Scientist: The target is an SCP2 sterol-binding domain-containing protein from Acidimicrobiia, and the starting design is a 64-residue minibinder.

Target: MPKYLSEEWLDLHQELGSRLPEVEGVTAVVEQVVPGSPEGEVRYAVSYRDGQVVAATPGAADDPDVSLTTKYVDAVKLLNGDLDANAEFMSGRMKVAGSTGKLLGVLALQKTPGYEAFRKELAEATEV

Starting design: MESEREAFLRALLDLLIDFLAERLRRNGGRITRAEFADFFEDLPPDKRDAILSNDRFRRFFDRR

Predicted complex (target, then binder):
Amino acid sequence: MPKYLSEEWLDLHQELGSRLPEVEGVTAVVEQVVPGSPEGEVRYAVSYRDGQVVAATPGAADDPDVSLTTKYVDAVKLLNGDLDANAEFMSGRMKVAGSTGKLLGVLALQKTPGYEAFRKELAEATEV
Amino acid sequence: MESEREAFLRALLDLLIDFLAERLRRNGGRITRAEFADFFEDLPPDKRDAILSNDRFRRFFDRR
Repeated sequence: MPKYLSEEWLDLHQELGSRLPEVEGVTAVVEQVVPGSPEGEVRYAVSYRDGQVVAATPGAADDPDVSLTTKYVDAVKLLNGDLDANAEFMSGRMKVAGSTGKLLGVLALQKTPGYEAFRKELAEATEV
Repeated sequence: MESEREAFLRALLDLLIDFLAERLRRNGGRITRAEFADFFEDLPPDKRDAILSNDRFRRFFDRR
């Protein structure tokens, strides 16, 4: 099982995410910044095209549409379905830089049945 | 009809209304057309029309 936030985990994220149902218009490069992990601060990017993941890459994104900062302990809970991403956004616990409009689309995507199935499959295959 | 499309539009509508309501609380009841337009910039016309014609969304922007 790939370790959470590892390059192998990103490969799995991309593989599973490439099979998401198409949702036209959800197209964005989303940088994720995760402070407080066992490896320190981790950065990666997930690129969406019409609701599908077309890339999940380690490191800082080159000109992301939006950058999200979420503490490691909360990021683990989000992966496992124990926190609601919309609530984290609205409360300010998830820090946001960039396009709010692009972010709203990605957050709405996360509430679709296809995305919920993807999240569960990814979480089940992830070693935290 | 696609359950994925409907779920996406419902979730987007719910989130958009919550976000705009929070902005109204902070900004003394004002939302600019630029802020409004940012949320629809990359949506296809059919999805944009579905949200703009929704009764909950239209009521949020009461025209009297």

How does the binder sit?

Colleague: Its first helix lays Phe8, Ala11, Leu12, Leu15 and Phe19 along a largely hydrophobic target surface that includes Phe89, Leu104 and Ala108. Binder residues between Phe39 and Lys47 add contacts around the target's Glu24, Gly25, Lys102 and Leu104. All structures and outcomes here are computed predictions, with no binding measured. Each variant is compared with its parent, the best design so far.

Scientist: Binder Phe39 touches target Leu104, and binder Pro44 rests on target Glu24 and Gly25. True or false: Phe39Tyr with Pro44Asp costs binding.

Colleague: True, predicted binding drops. Neither new residue keeps a steady contact. Aspartate may be repelled by target Glu24, but the two effects cannot be separated.

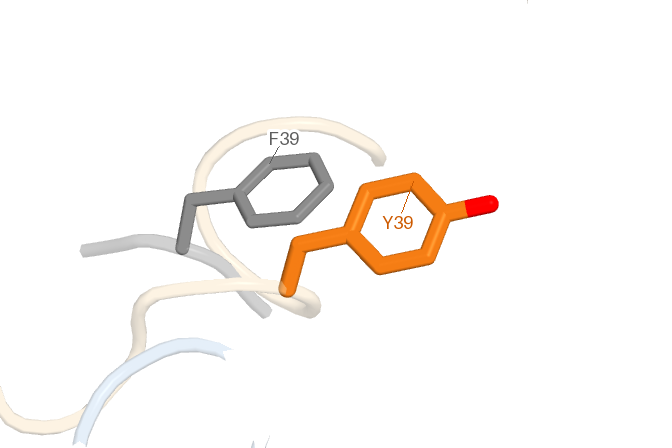
Phe39Tyr, with the old binder laid onto the new pose, the old side chain gray and the new orange; target residues, blue elsewhere, are too distant to draw. These views use one predicted model apiece and draw its polar contacts as dashes; the discussion ignores those that don't recur across predictions.

Scientist: Rank Phe19Arg with Pro44Leu against the parent. The phenylalanine lies against target Phe89 and Thr100, the proline against target Glu24 and Gly25.

Colleague: The parent is predicted to bind far more strongly. The variant has no reliable placement. A charge on a hydrophobic patch could be responsible, as could a loosened binder loop.

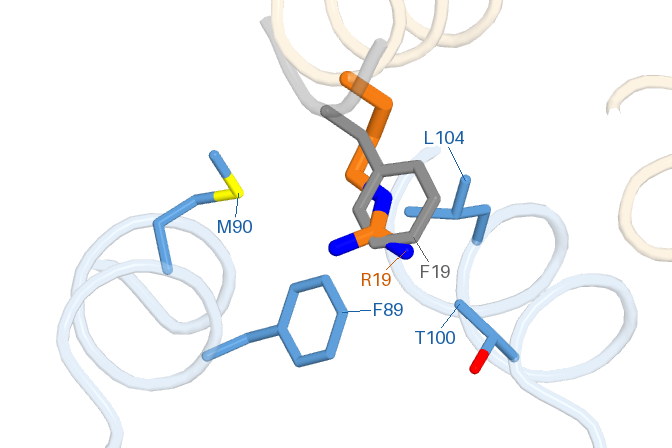
Phe19Arg with target Phe89, Met90, Thr100 and Leu104.

Scientist: Asp42, in the binder's loop, touches target Lys102. Briefly, what should Asp42Arg do?

Colleague: It is expected to diminish binding. Arginine puts a positive charge beside that lysine, probably turning attraction into repulsion.

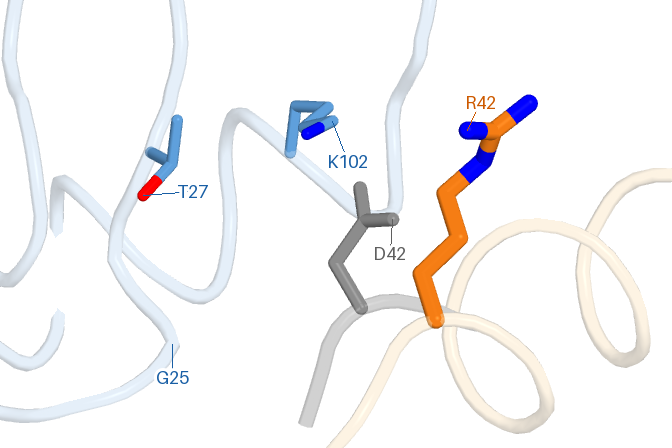
Asp42Arg with target Gly25, Thr27 and Lys102.

Scientist: Characterise Ala7Leu with Leu15Phe. The alanine meets target Thr112 and Pro113, and the leucine target Asn86, Leu104 and Leu107.

Colleague: Very unfavourable: modelled binding suffers badly, and no dependable complex emerges. Both replacements add bulk, so either might keep the first helix from seating.

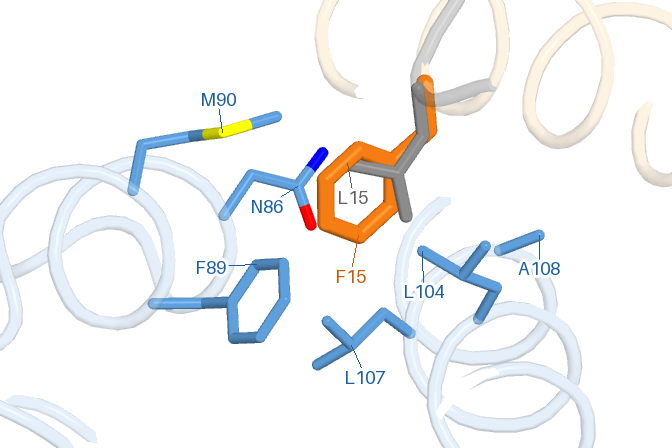
Leu15Phe with target Asn86, Leu104, Leu107 and their neighbours.

Scientist: Imagine only Phe39Val, replacing the second helix's ring that touches target Leu104. How would affinity compare?

Colleague: Predicted affinity is higher, and this becomes the parent. Valine meets target Thr100, binder Asp42 and Leu43 reach target Gly101, and binder Phe8 gains target Thr112. The smaller side chain may let the neighbouring loop settle closer.

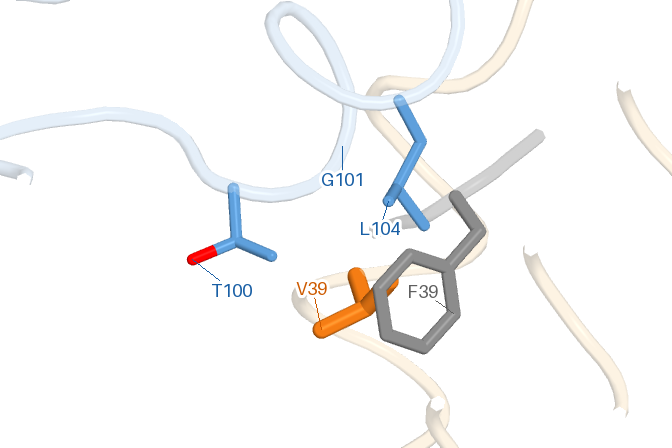
Phe39Val with target Thr100, Gly101 and Leu104.

Scientist: Binder Leu16 grazes target Leu104, while binder Leu43 lies on target Gly101 and Leu104. True or false: Leu16Ala with Leu43Glu costs binding.

Colleague: True, and the predicted loss is large. Alanine still grazes that leucine, while glutamate only brushes target Gly25, Gly101 and Lys102. Binder Val39 gains a backbone hydrogen bond to target Gly101, but lost hydrophobic packing plausibly outweighs it.

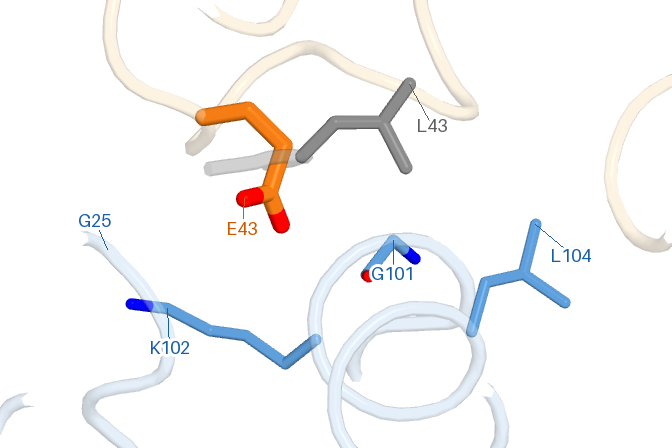
Leu43Glu with target Gly25, Gly101, Lys102 and Leu104.

Scientist: Binder Glu4 touches target Pro21 and Pro113, and hydrogen-bonds to target Thr112 and the Gly114 backbone. Binder Pro44 rests on target Gly25. Which binds more strongly, Glu4Trp with Pro44Thr or the parent?

Colleague: The parent, by a wide predicted margin. The variant's position is uncertain. Tryptophan may fit poorly at the helix's start, or threonine may alter the loop's shape.

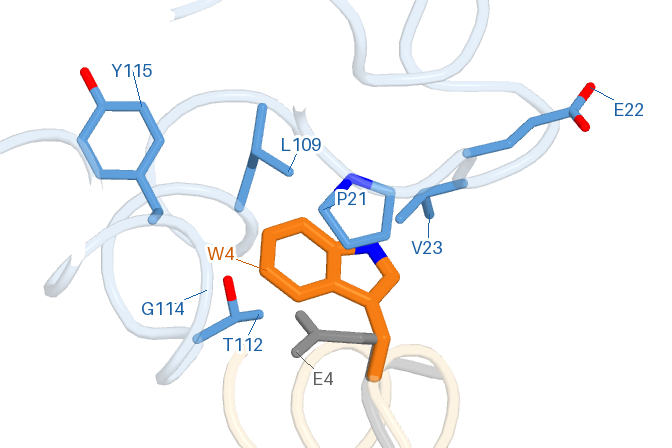
Glu4Trp with target Pro21, Thr112, Gly114 and their neighbours.

Scientist: Binder Ser3, just before the first helix, has no lasting target contact. What is the expected effect of Ser3Thr?

Colleague: Essentially none on predicted binding, so the parent stays. Threonine makes no steady contact either, which probably explains it.

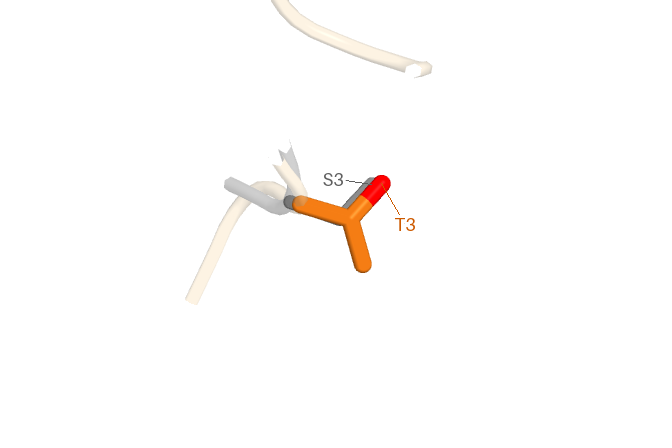
Ser3Thr, with no target residue near enough to draw.

Scientist: Characterise Ala11Gln with Asp46Lys. The alanine touches target Ala108 and Lys111, and the aspartate, in the third helix, sits against the like-charged target Glu24.

Colleague: Unfavourable: computed binding suffers. Glutamine keeps both contacts, lysine finds no steady partner, and binder Phe8 loses target Thr112. Glutamine may crowd the helix's seat, and the charge reversal produces no salt bridge.

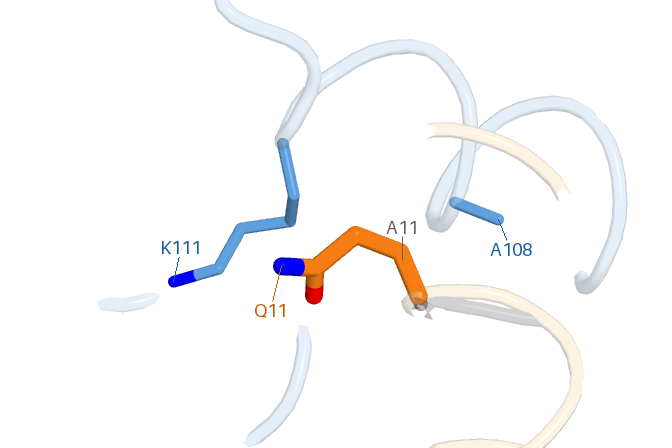
Ala11Gln with target Ala108 and Lys111.

Scientist: Suppose that same aspartate beside target Glu24 undergoes Asp46Glu alone. How would affinity compare?

Colleague: It is predicted to be roughly unchanged, and the parent stays. Binder Pro44 gains target Gly105, but glutamate keeps the same contact and presumably the same repulsion.

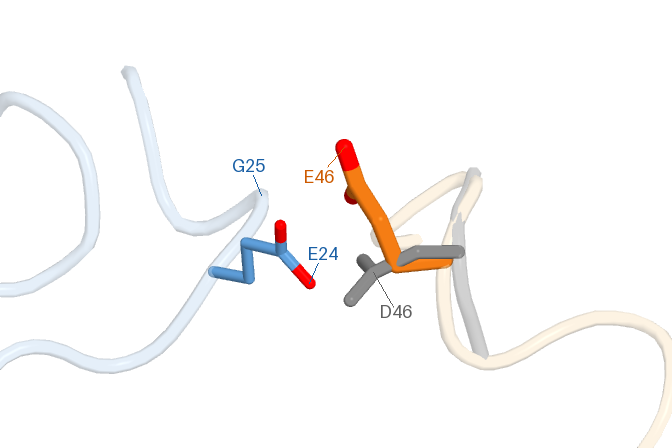
Asp46Glu with target Glu24 and Gly25.

Scientist: True or false: Leu15Phe with Phe19Ala costs binding. The leucine contacts target Asn86, Leu104 and Leu107, and the phenylalanine target Phe89 and Thr100.

Colleague: True, predicted binding falls sharply, with no trustworthy bound arrangement. Moving the ring one helical turn may overfill one spot while emptying another.

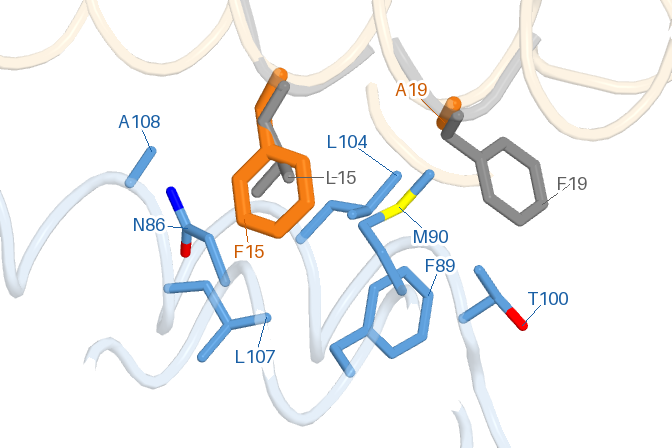
Leu15Phe and Phe19Ala with target residues including Asn86, Phe89, Thr100 and Leu104.

Scientist: Binder Val39 rests on target Thr100. Rank Val39Thr against the parent.

Colleague: They look equivalent in the predictions, so valine stays. Threonine only skims target Thr100, Gly101 and Leu104. The two have similar shapes, suggesting that compactness matters more here than that particular contact.

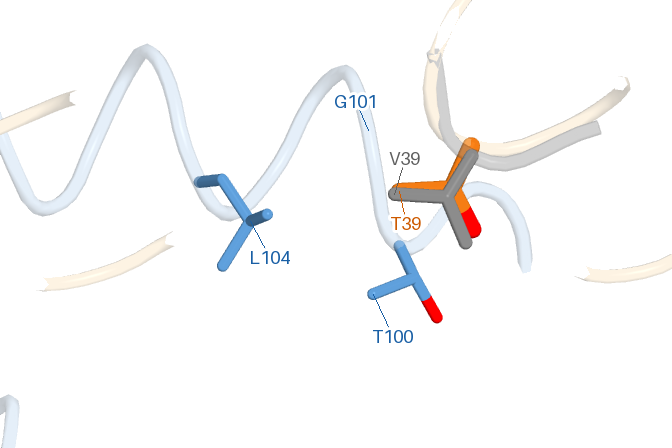
Val39Thr with target Thr100, Gly101 and Leu104.

Scientist: What should Glu4Leu do alone? It replaces the glutamate that touches target Pro21 and Pro113 and hydrogen-bonds to target Thr112 and Gly114.

Colleague: It is expected to diminish binding greatly, and the binder cannot be placed with confidence. Leucine's side chain cannot make those hydrogen bonds and may offer the helix's start nothing in return.

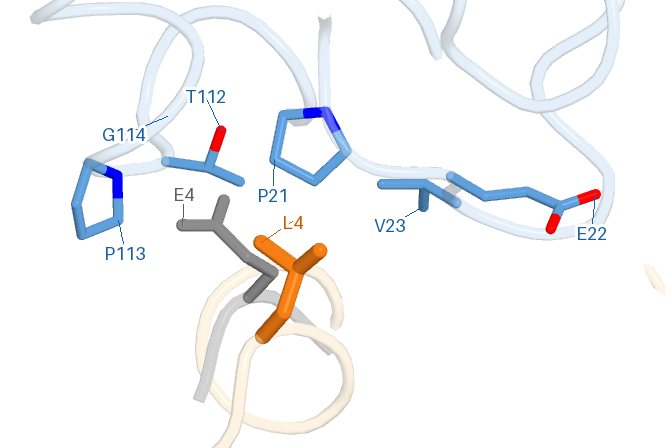
Glu4Leu with target residues including Pro21, Thr112, Pro113 and Gly114.

Scientist: Characterise Pro44Ala, at the loop position resting on target Gly25.

Colleague: Unfavourable for modelled binding. Alanine just grazes target Glu24, and binder Phe8, Val39 and Leu43 each lose a contact. Proline's rigid ring probably holds the loop in a useful shape.

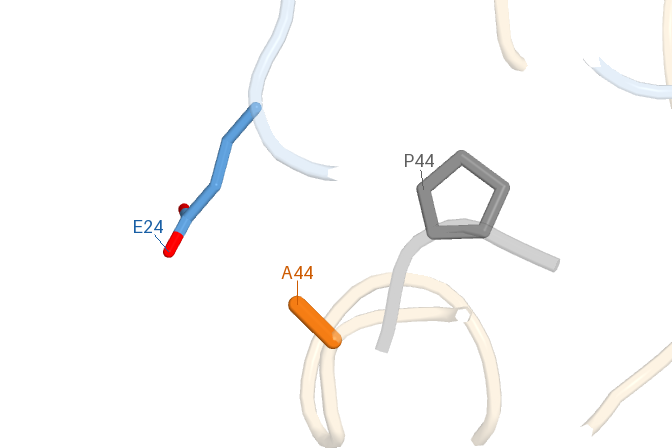
Pro44Ala with target Glu24, the old binder laid onto the new pose.

Scientist: Imagine only Leu43Tyr, where the leucine lies on target Gly101 and Leu104. How would affinity compare?

Colleague: Predicted affinity is much lower. Tyrosine hydrogen-bonds to the backbone of target Gly105, but binder Phe8, Val39 and Asp42 each lose a contact. Accommodating the hydroxyl may shift the binder, costing more than the bond returns.

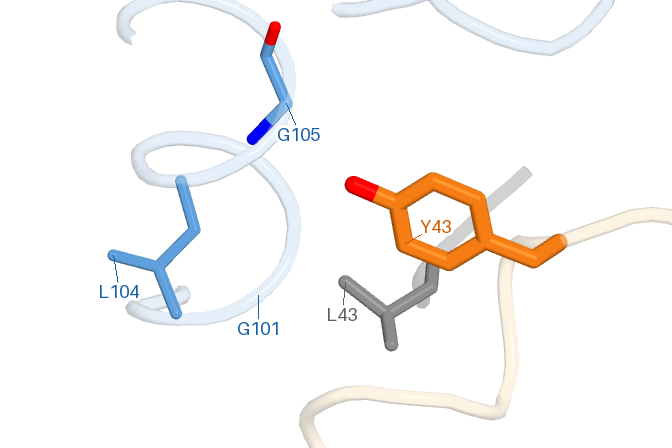
Leu43Tyr with target Gly101, Leu104 and Gly105, the old binder laid onto the new pose.

Scientist: Binder Glu41 has no steady target contact, and binder Lys47 hydrogen-bonds to the backbone of target Glu24. True or false: Glu41Lys with Lys47His costs binding.

Colleague: False, it gains predicted binding, and both replacements enter the parent. Histidine keeps the hydrogen bond and adds packing against target Gly25, while the new lysine has no regular partner. Binder Phe19 gains target Met90, though binder Phe8, Val39 and Asp42 each lose a contact. Histidine's flat ring may suit the glycine, but neither replacement is tested alone.

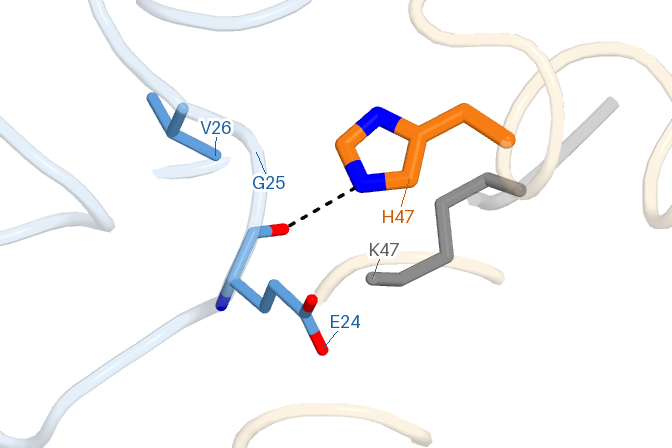
Lys47His with target Glu24, Gly25 and Val26.

Scientist: Leu12, midway along the binder's first helix, touches target Leu104 and Ala108. Rank Leu12Ala against the parent.

Colleague: The parent is predicted to bind far more strongly. Alanine scarcely reaches target Ala108, and contacts around the binder's loop rearrange. Shortening the side chain likely leaves a gap in the interface's hydrophobic centre.

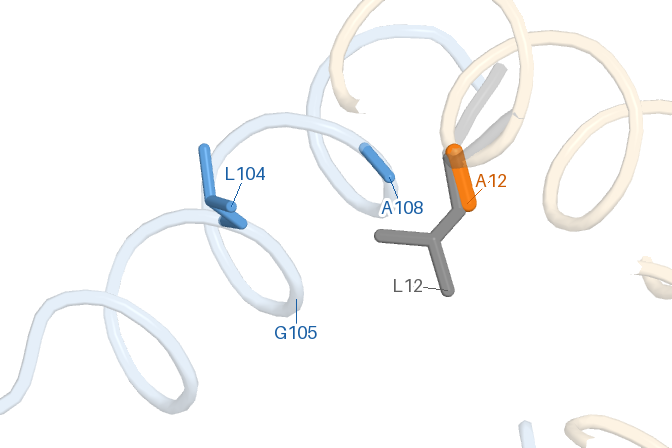
Leu12Ala with target Leu104, Gly105 and Ala108.

Scientist: What is the expected effect of Glu4Pro with Leu43Phe? Here the glutamate touches target Pro21 and Pro113 and bonds to the target's Gly114 backbone, while the leucine meets target Gly101.

Colleague: The pair is expected to enhance binding and is carried forward. Proline keeps only target Pro21, and phenylalanine keeps target Gly101. Binder Asp46 no longer sits near the like charge of target Glu24, though binder Ala11 and Asp42 each lose a contact. The contacts do not clearly explain the gain. Proline may stabilise the helix's start, and phenylalanine offers a ring without tyrosine's hydroxyl, but their separate effects are unknown.

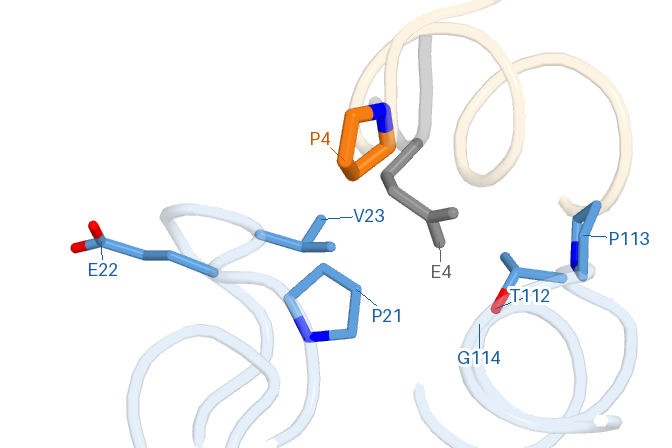
Glu4Pro with target residues including Pro21, Pro113 and Gly114.

Scientist: Characterise Leu15Val with Arg56Pro. The leucine touches target Asn86, Leu104 and Leu107, and the arginine, in the fourth helix, has no steady target contact.

Colleague: Unfavourable: predicted binding suffers. Valine keeps those contacts and adds target Ala108 and Lys111, binder Asp18 hydrogen-bonds to target Asn86, and proline stays off the interface. The added contacts do not explain the loss. Proline may disrupt its helix, or valine may fill the space less well.

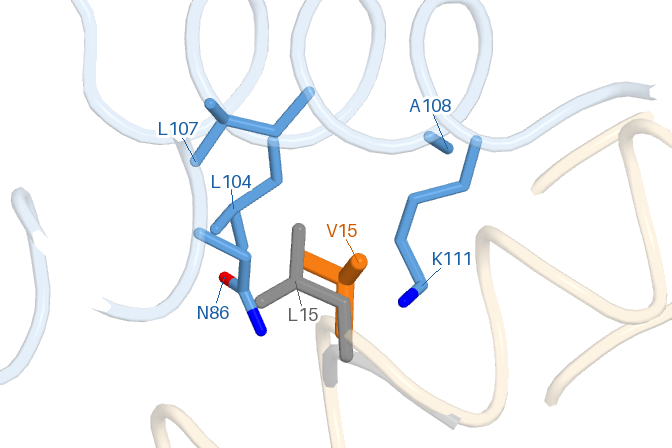
Leu15Val with target Asn86, Leu104, Leu107, Ala108 and Lys111.

Scientist: Which design is best overall?

Colleague: The one carrying Glu4Pro, Phe39Val, Glu41Lys, Leu43Phe and Lys47His. It is predicted to bind far better than the start, with a confidently modelled interface.

Final design: MESPREAFLRALLDLLIDFLAERLRRNGGRITRAEFADVFKDFPPDHRDAILSNDRFRRFFDRR

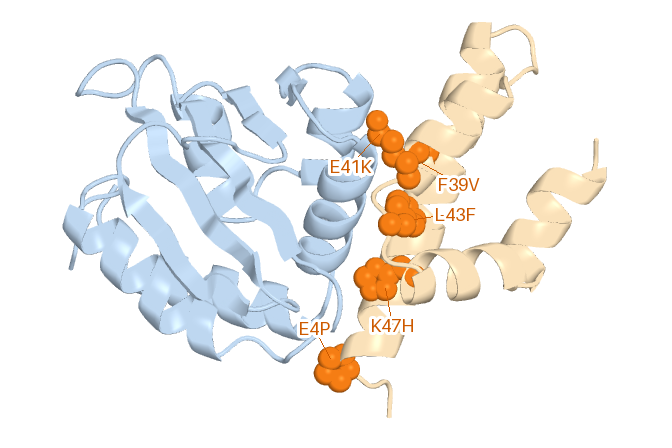
The final complex, with the target pale blue, the binder pale orange and side chains that differ from the start as orange spheres.

Scientist: What does this target want from a binder?

Colleague: The predictions favor a hydrophobic helix face, with binder Phe8, Leu12, Leu15 and Phe19 covering the target around Phe89, Leu104 and Ala108. Binder Leu12 has the most direct support, while Phe8 is never replaced. Small residues seem to suit binder positions 7 and 11, though that evidence comes from paired replacements.

Beside that helix, they favor a compact side chain at binder position 39, a nonpolar one at 43 and proline at 44. Binder Pro4 with Phe43, and Lys41 with His47, are favored as pairs.

They argue against a positive charge at binder position 42 beside target Lys102. In the binder, they also disfavor shortening Leu12, placing leucine at 4 and placing tyrosine at 43. Less certainly, because other replacements accompany them, they disfavor tryptophan at 4, phenylalanine at 15, losing the ring at 19 and a negative charge at 43.